User: The target is YjhB, a NUDIX-family ADP-ribose pyrophosphatase from Eubacteriales: MKIDDYIELYKKGGYIKEMRKHVGHAPIMTCACGVIIENDKGEILLQKRQDNGCWAIIGGGMEMGETFEETIRRETMEESGLSLGKLEVFQLYSGKDRIIEYPNGDICFGPGIVFITREYEGDIVNDPEEVMEHKFFKKNELPENLNEYDKRIILEWAERQ

The starting design is an 81-residue minibinder: MTREQEREMRRLQEEVEELLVKYKGMDEEFKKAYRRFMRHGYKDAKKGKLDADAFLEELREYLEEAKEQAEEAEEEEEEER

A model of the two together, with the target as the first chain:
């Protein structure tokens, strides 16, 4: 198999899904990307996830062959329809806090990068299969039901200027 | 899509979107058409239905139009000085 064949295989079926056939529940290393989008009022854009009803930043898993920025531009377009301008790195997340055990016993280790930007364009268009709604929140009015995976990131953002 | 085609798509997307965000005076219907085109392209790719050659050709046309509108916006700023 050539590299392009592997990239095509994993894009359609998902790298994790294919690897689970071989390793079962054992840990799989992945990579996650997210973006903090701020408006002119200094508010953060969050999305209420369809699967658990929790508020999260826009983001998702890296596909085979993408750069970090390419991942987040794709995820933002897919989930919100927004175009992004210049991206800056907000924070890198790694270590034991990025080891996730799912209810079915699957384990993933997903270090990640979160970008930040105020440069965006467009009207938000929800993907109703994945997102219930999008909303900007003030730093002092964050919702209580933050997604566990994003909670540390969002609180760190709220503590900065 | 091949690896090379995906790399080109990602490069073109970045170039178009940086222009769209930088130049607020671009035509709103053009920007909406681009965003719909890109979002549908990703949906088709997810389903394995994307015609990569046709998609990239149209994406290149979006880039050329974005560049033309960016040049017009710069010219208007210079004339006002």
């Amino acid at each position: 198999m050539k590299i392009d064949d592997y990239i095509e295989l994993y894009k359609k079926g998902g790298y994790i899904k294919e690897m689970r056939k071989h390793v079962g529940h054992a840990p799989i290393m992945t990579c996650a990307c997210g973006v903090i989008i701020e408006n002119d009022k200094g508010e953060i854009l969050l999305q209420k996830r369809q699967d658990n009803g929790c508020w999260a930043i826009i983001g998702g898993g890296m596909e085979m062959g993408e750069t970090f920025e390419e991942t987040i531009r794709r995820e933002t377009m897919e989930e919100s329809g927004l175009s992004l301008g210049k991206l800056e790195v907000f924070q890198l997340y790694s270590g034991k806090d990025r080891i996730i055990e799912y209810p079915n016993g699957d384990i993933c280790f997903g270090p990640g990068i979160v970008f930040i930007t105020r440069e965006y364009e467009g009207d938000i268009v929800n993907d109703p299969e994945e997102v219930m709604e999008h909303k900007f929140f003030k730093k002092n009015e964050l919702p209580e039901n933050l997604n566990e995976y994003d909670k540390r990131i969002i609180l760190e953002w709220a503590e900065r200027q | 899509m091949t690896r090379e085609q995906e790399r080109e798509m990602r490069r073109l997307q970045e170039e178009v979107e940086e222009l769209l965000v930088k130049y607020k005076g671009m035509d709103e219907e053009f920007k909406k058409a681009y965003r719909r085109f890109m979002r549908h392209g990703y949906k088709d790719a997810k389903k394995g239905k994307l015609d990569a050659d046709a998609f990239l050709e149209e994406l290149r046309e979006y880039l050329e139009e974005a560049k033309e509108q960016a040049e017009e916006a710069e010219e208007e700023e210079e004339e006002e000085r």

What is the site like?

Expert: It is a highly charged surface of helices and loops. Target helices supply Ile7, Glu70, Arg73 and Met77, among others, while loops add Ser83 to Lys86 and Glu119 to Asp123. Every structure and binding outcome here comes from a computed interface, with nothing measured.

User: The first trial changes binder Lys24 to Phe, Glu28 to Val and Arg39 to Ile. What happens?

Expert: The trio comes out behind in the prediction. Charged residues in a loop and helix 2 become hydrophobic, but neither this variant nor the start has a reliable placement on the target, so contacts cannot explain it. The start remains the parent sequence, the best design so far.

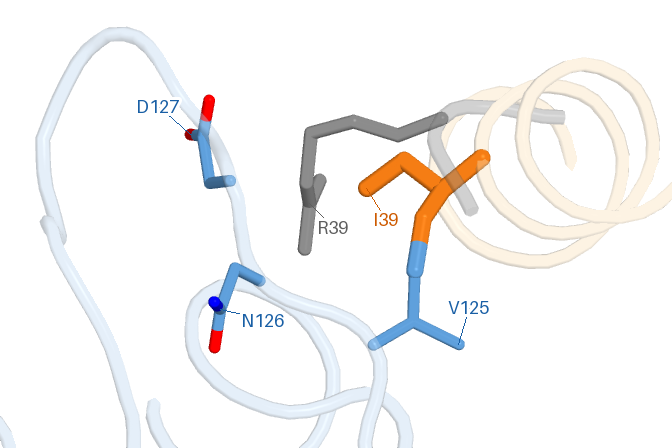
Arg39 to Ile near target Val125, Asn126 and Asp127, with the old binder laid onto the new pose, the old side chain gray, the new orange and target residues blue. The close-ups each come from a single predicted structure, whose polar contacts are dashed; the description keeps to bonds found in a majority of the models.

User: What about Met38 to Phe?

Expert: Predicted affinity is lower, so Met38 stays. A flexible side chain in helix 2 becomes a rigid ring, and the binder's position remains uncertain.

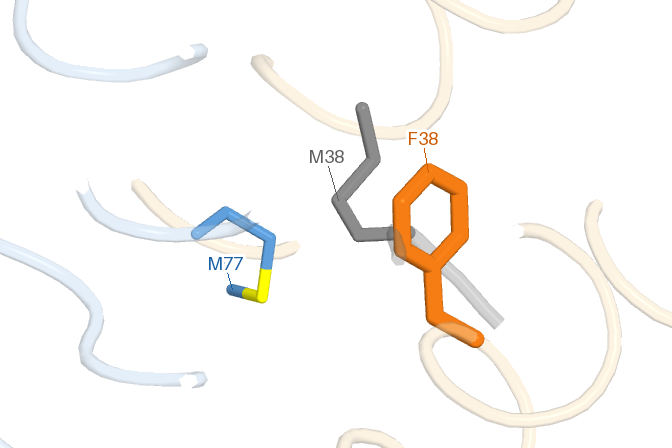
Met38 to Phe beside target Met77.

User: And Arg3 to Tyr?

Expert: The modelled interface improves, and Tyr3 joins the parent sequence. The binder now docks in a defined way, with this helix 1 residue against target Ile7. An aromatic ring plausibly suits that hydrophobic side chain better than a charged arginine does.

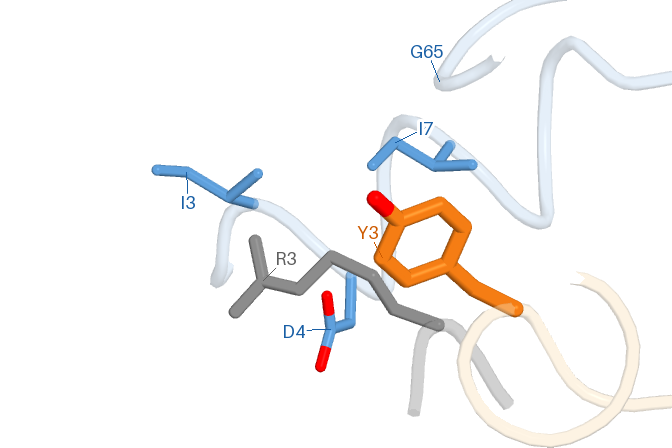
Arg3 to Tyr with target Ile3, Asp4, Ile7 and Gly65.

User: How does Glu28 to Lys fare?

Expert: It is disfavored by the calculation and dropped. Glu28 in helix 2 lies near target Glu121, so reversing its charge might be expected to relieve repulsion. Instead the docking becomes uncertain, which that contact does not explain.

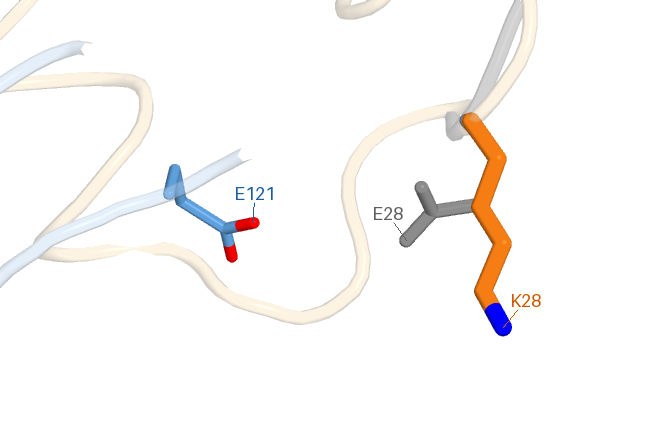
Glu28 to Lys beside target Glu121.

User: What does Gln13 to Phe do?

Expert: Predicted affinity falls sharply. Gln13 in helix 1 rests against target Arg73 and hydrogen-bonds to its backbone. Phenylalanine cannot make that bond, which may be why the variant has no dependable placement. Gln13 stays.

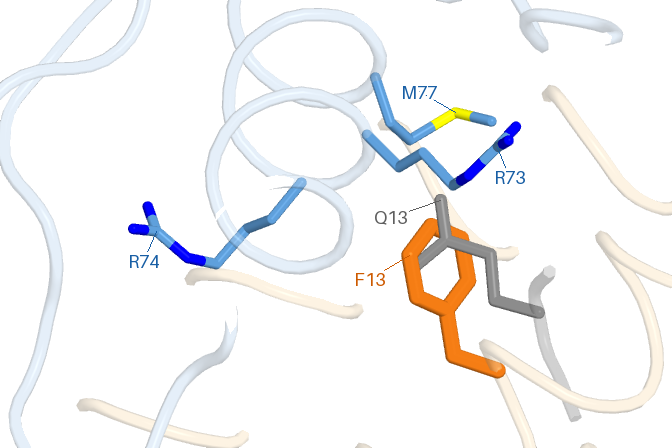
Gln13 to Phe with target Arg73, Arg74 and Met77.

User: And Ala54 to Glu?

Expert: It comes out far behind in the prediction and is discarded. Ala54 in helix 3 has no consistent target contact, yet glutamate leaves the docking unresolved. An effect on the binder's own fold is possible, but the contacts give no answer.

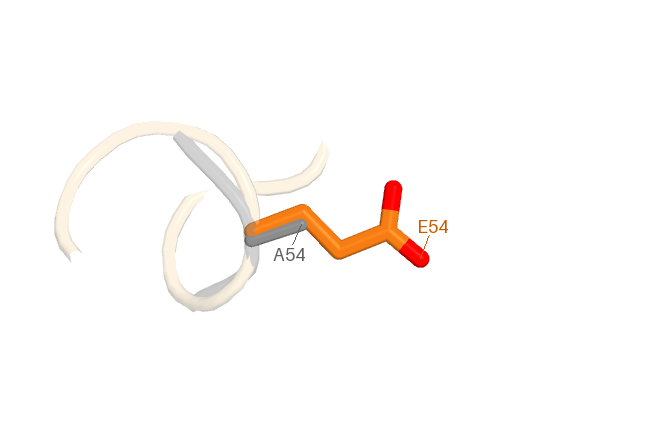
Ala54 to Glu, with no target residue close enough to draw.

User: What follows from Tyr34 to Asn?

Expert: The modelled interface deteriorates badly, so Tyr34 is retained. It only grazes target Ser83, but with asparagine the binder has no clear placement. Perhaps the large ring supports helix 2 in a way a small amide cannot.

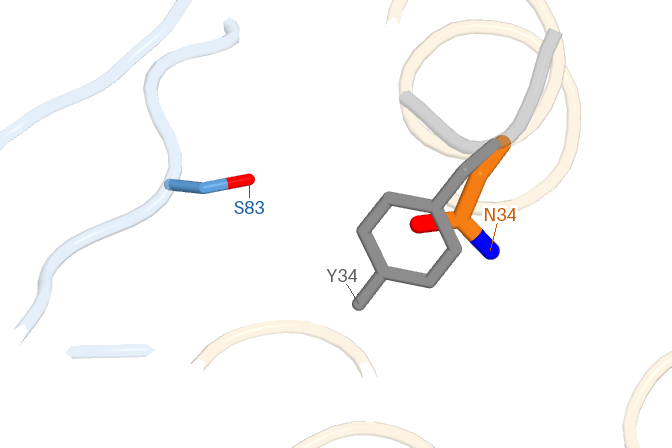
Tyr34 to Asn near target Ser83.

User: How about Arg35 to Trp?

Expert: Predicted affinity is much lower, and Arg35 stays. This helix 2 arginine lies against target Gly122, whereas the tryptophan variant cannot be placed reliably. A bulky, neutral ring may fit poorly against that acidic loop.

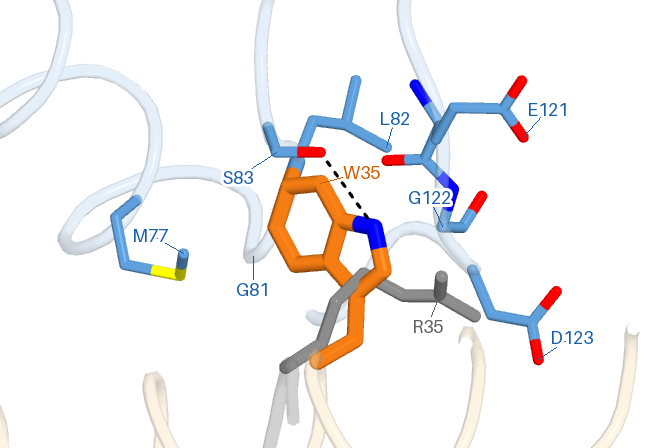
Arg35 to Trp with target residues including Met77, Glu121, Gly122 and Asp123.

User: And Arg10 to His?

Expert: Predicted affinity rises greatly, and His10 enters the parent sequence. Arg10 in helix 1 touches target Glu66 and forms a salt bridge with target Glu70. Histidine keeps only the packing against Glu70, while binder Arg7 takes over the bridge. The shorter side chain may let its neighbor, one helical turn away, make a better-placed charge pair.

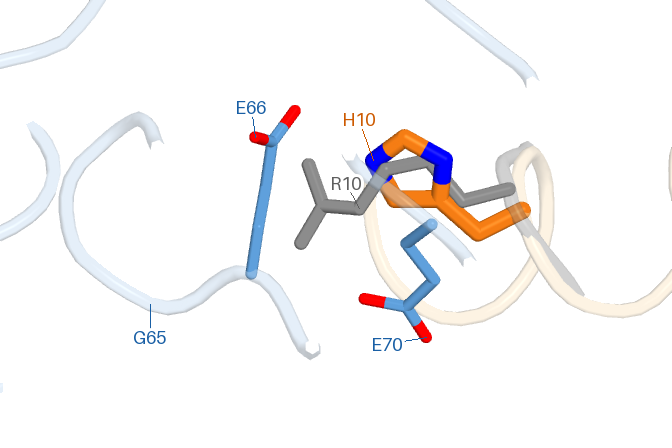
Arg10 to His with target Gly65, Glu66 and Glu70.

User: What happens with Glu18 to Leu?

Expert: It is favored by the calculation and carried forward. This helix 1 position gives up a salt bridge with target Arg73 and settles against target Gly85. Glycine leaves its backbone accessible, and covering it with leucine may be worth more than an exposed charge pair.

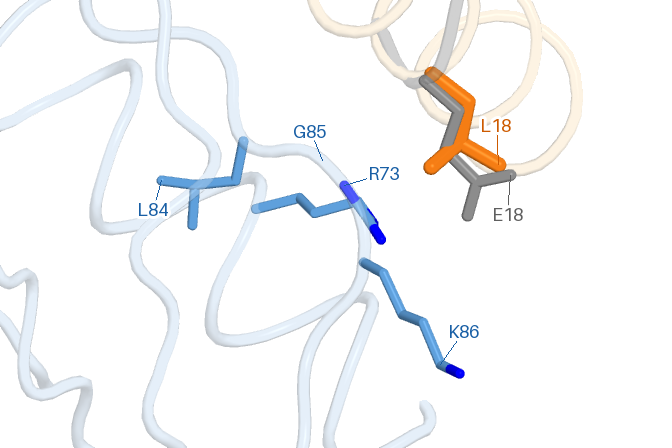
Glu18 to Leu with target Arg73, Leu84, Gly85 and Lys86.

User: And Lys46 to Arg?

Expert: The modelled interface deteriorates markedly, so Lys46 stays. In helix 2 it forms a salt bridge with target Glu130. Arginine pairs instead with target Glu63 and Glu78 and approaches the positive target Arg74. That repulsion, or the loss of the original partner, may outweigh the new bridges.

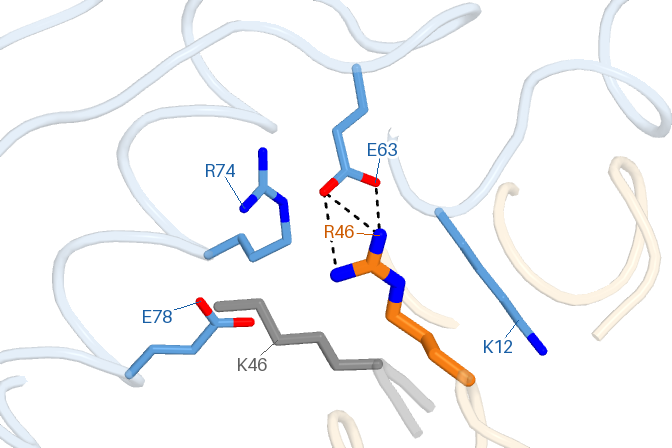
Lys46 to Arg with target Lys12, Glu63, Arg74 and Glu78, the old binder laid onto the new pose.

User: What about Lys24 to Pro?

Expert: Predicted affinity falls, and the parent sequence is unchanged. The loop lysine has no lasting target contact, while proline brushes target Glu121. Elsewhere, binder Tyr42 leaves target Met77 and Glu78, binder Lys46 switches from target Glu130 to Glu63, and binder Glu6 nears that same acid. These shifts may cost more than binder His10 gains by touching target Glu66.

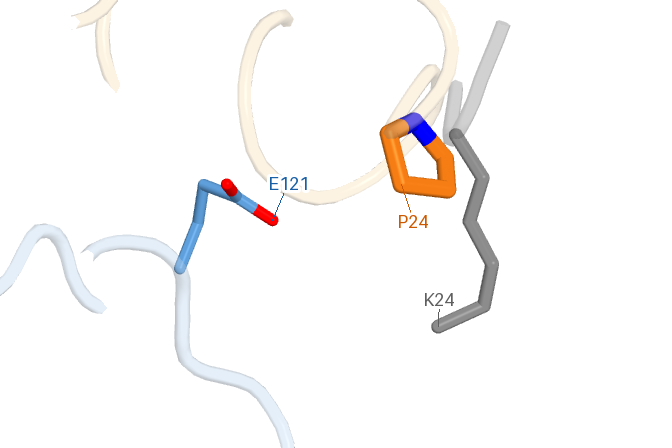
Lys24 to Pro near target Glu121.

User: How does Lys31 to Arg do?

Expert: It is strongly disfavored by the calculation and set aside. Either side chain, from helix 2, lies against target Glu121 and forms a salt bridge, so local contacts do not explain it. A wider shift might: binder Arg39 moves its hydrogen bond from the backbone of target Asn126 to that of Met77, binder Glu28 nears target Asp123 instead of Glu121, and binder His10 meets target Glu66.

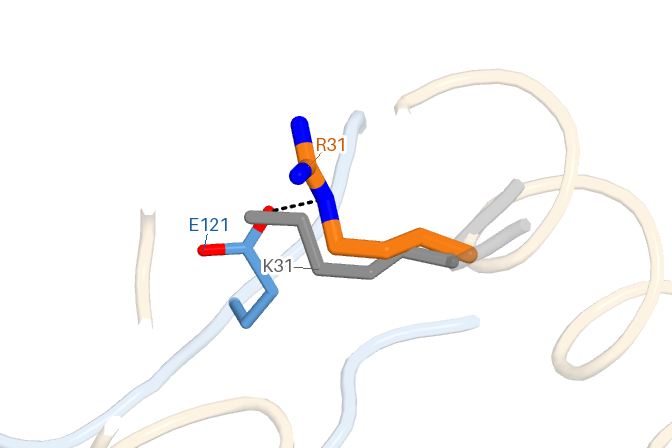
Lys31 to Arg beside target Glu121.

User: And Glu80 to Ala?

Expert: Predicted affinity is about the same, and the parent sequence keeps Glu80. Neither side chain engages the target steadily from this end of helix 3.

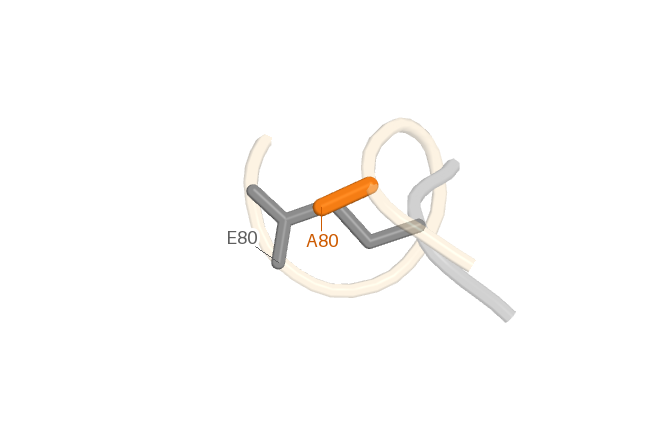
Glu80 to Ala, with no target residue within drawing range.

User: What if a trial combines Arg7 to Lys, Leu20 to Ile and Lys24 to Pro?

Expert: The combination comes out ahead in the prediction and becomes the parent sequence. In helix 1, Lys7 keeps the salt bridge with target Glu70, adds packing against it and hydrogen-bonds to the backbone of target Gly65. Leu20 only skims target Ser83 and Glu121, whereas Ile20 sits against Glu121. Pro24 makes no persistent contact. Since proline alone is disfavored in the earlier trial, the helix mutations are plausible contributors, but neither is tested separately.

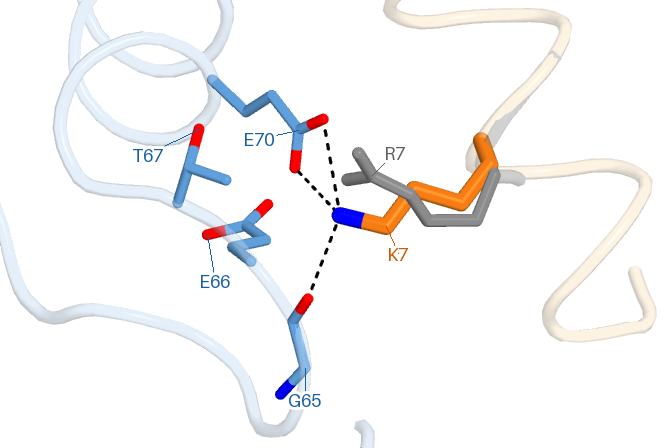
Arg7 to Lys with target Gly65, Glu66, Thr67 and Glu70.

User: What about His10 to Asp, Glu17 to Asn and Ala45 to Glu together?

Expert: Predicted affinity is far lower, and none is kept. Asp10 still touches target Glu70 but sets a negative charge beside it. Asn17 in helix 1 retains contact with target Ser83 and adds a hydrogen bond, while Glu45 in helix 2 leans on target Lys12, which alanine hardly reaches. Meanwhile binder Tyr3 loses target Asp4, and binder Gln13 loses its bond and packing with target Arg73. Repulsion at position 10 is a reasonable suspect, though the trial cannot assign blame.

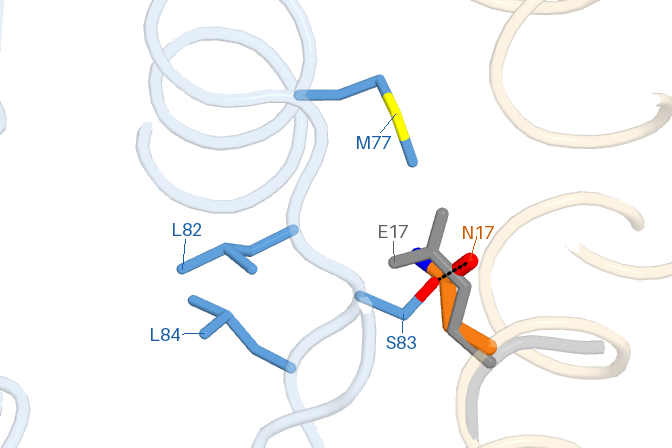
Glu17 to Asn with target Met77, Leu82, Ser83 and Leu84.

User: And Ala33 to Gly?

Expert: It comes out roughly level in the prediction, so Ala33 stays. Neither residue holds a target contact from this spot in helix 2. Hydrogen bonds appear from the backbone of binder Tyr3 to target Glu8 and from binder Glu17 to the backbone of target Leu84, without evident benefit.

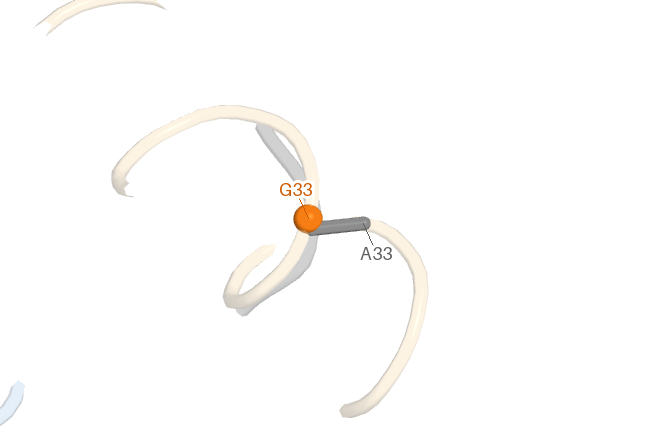
Ala33 to Gly, with no target residue near enough to show.

User: Which design is best overall?

Expert: It carries Arg3 to Tyr, Arg7 to Lys, Arg10 to His, Glu18 to Leu, Leu20 to Ile and Lys24 to Pro: MTYEQEKEMHRLQEEVELLIVKYPGMDEEFKKAYRRFMRHGYKDAKKGKLDADAFLEELREYLEEAKEQAEEAEEEEEEER

Its predicted affinity is far higher than the start's, and its interface is modelled with confidence.

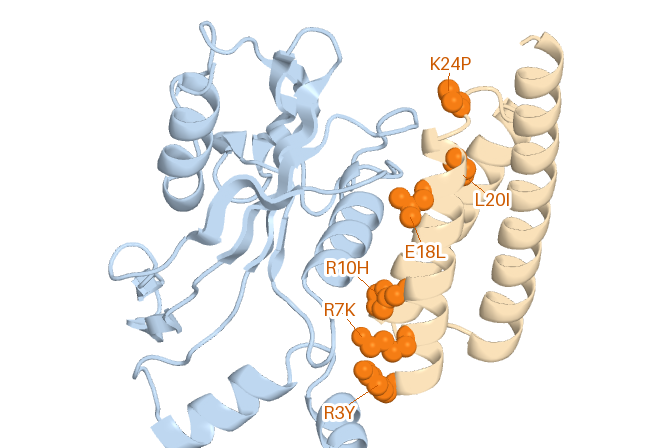
The final complex, with the target pale blue, the binder pale orange and side chains that differ from the start as orange spheres.

User: What does this target want from a binder?

Expert: The predictions favor an interface carried by helices 1 and 2. Along helix 1, they favor an aromatic Tyr3 against target Ile7, a positive residue at 7 paired with target Glu70, and a compact histidine beside it at 10. Binder Gln13 offers a hydrogen bond to the backbone of target Arg73, and the binder's aliphatic Leu18, Ile20 and Val21 cover the target loops around Gly85 and Glu121.

On helix 2, the favored design pairs Lys31 and Arg35 with target Glu121, and Lys46 with target Glu130. Binder Met38, Arg39 and Tyr42 gather around target Met77, with Arg39 also bonding to the backbone of target Asn126.

In the binder, the predictions disfavor aromatic replacements at 13, 35 and 38, arginine at 31 or 46, lysine at 28, and possibly an acid at 10. They also favor keeping Tyr34 and Ala54, even though these make little or no contact with the target.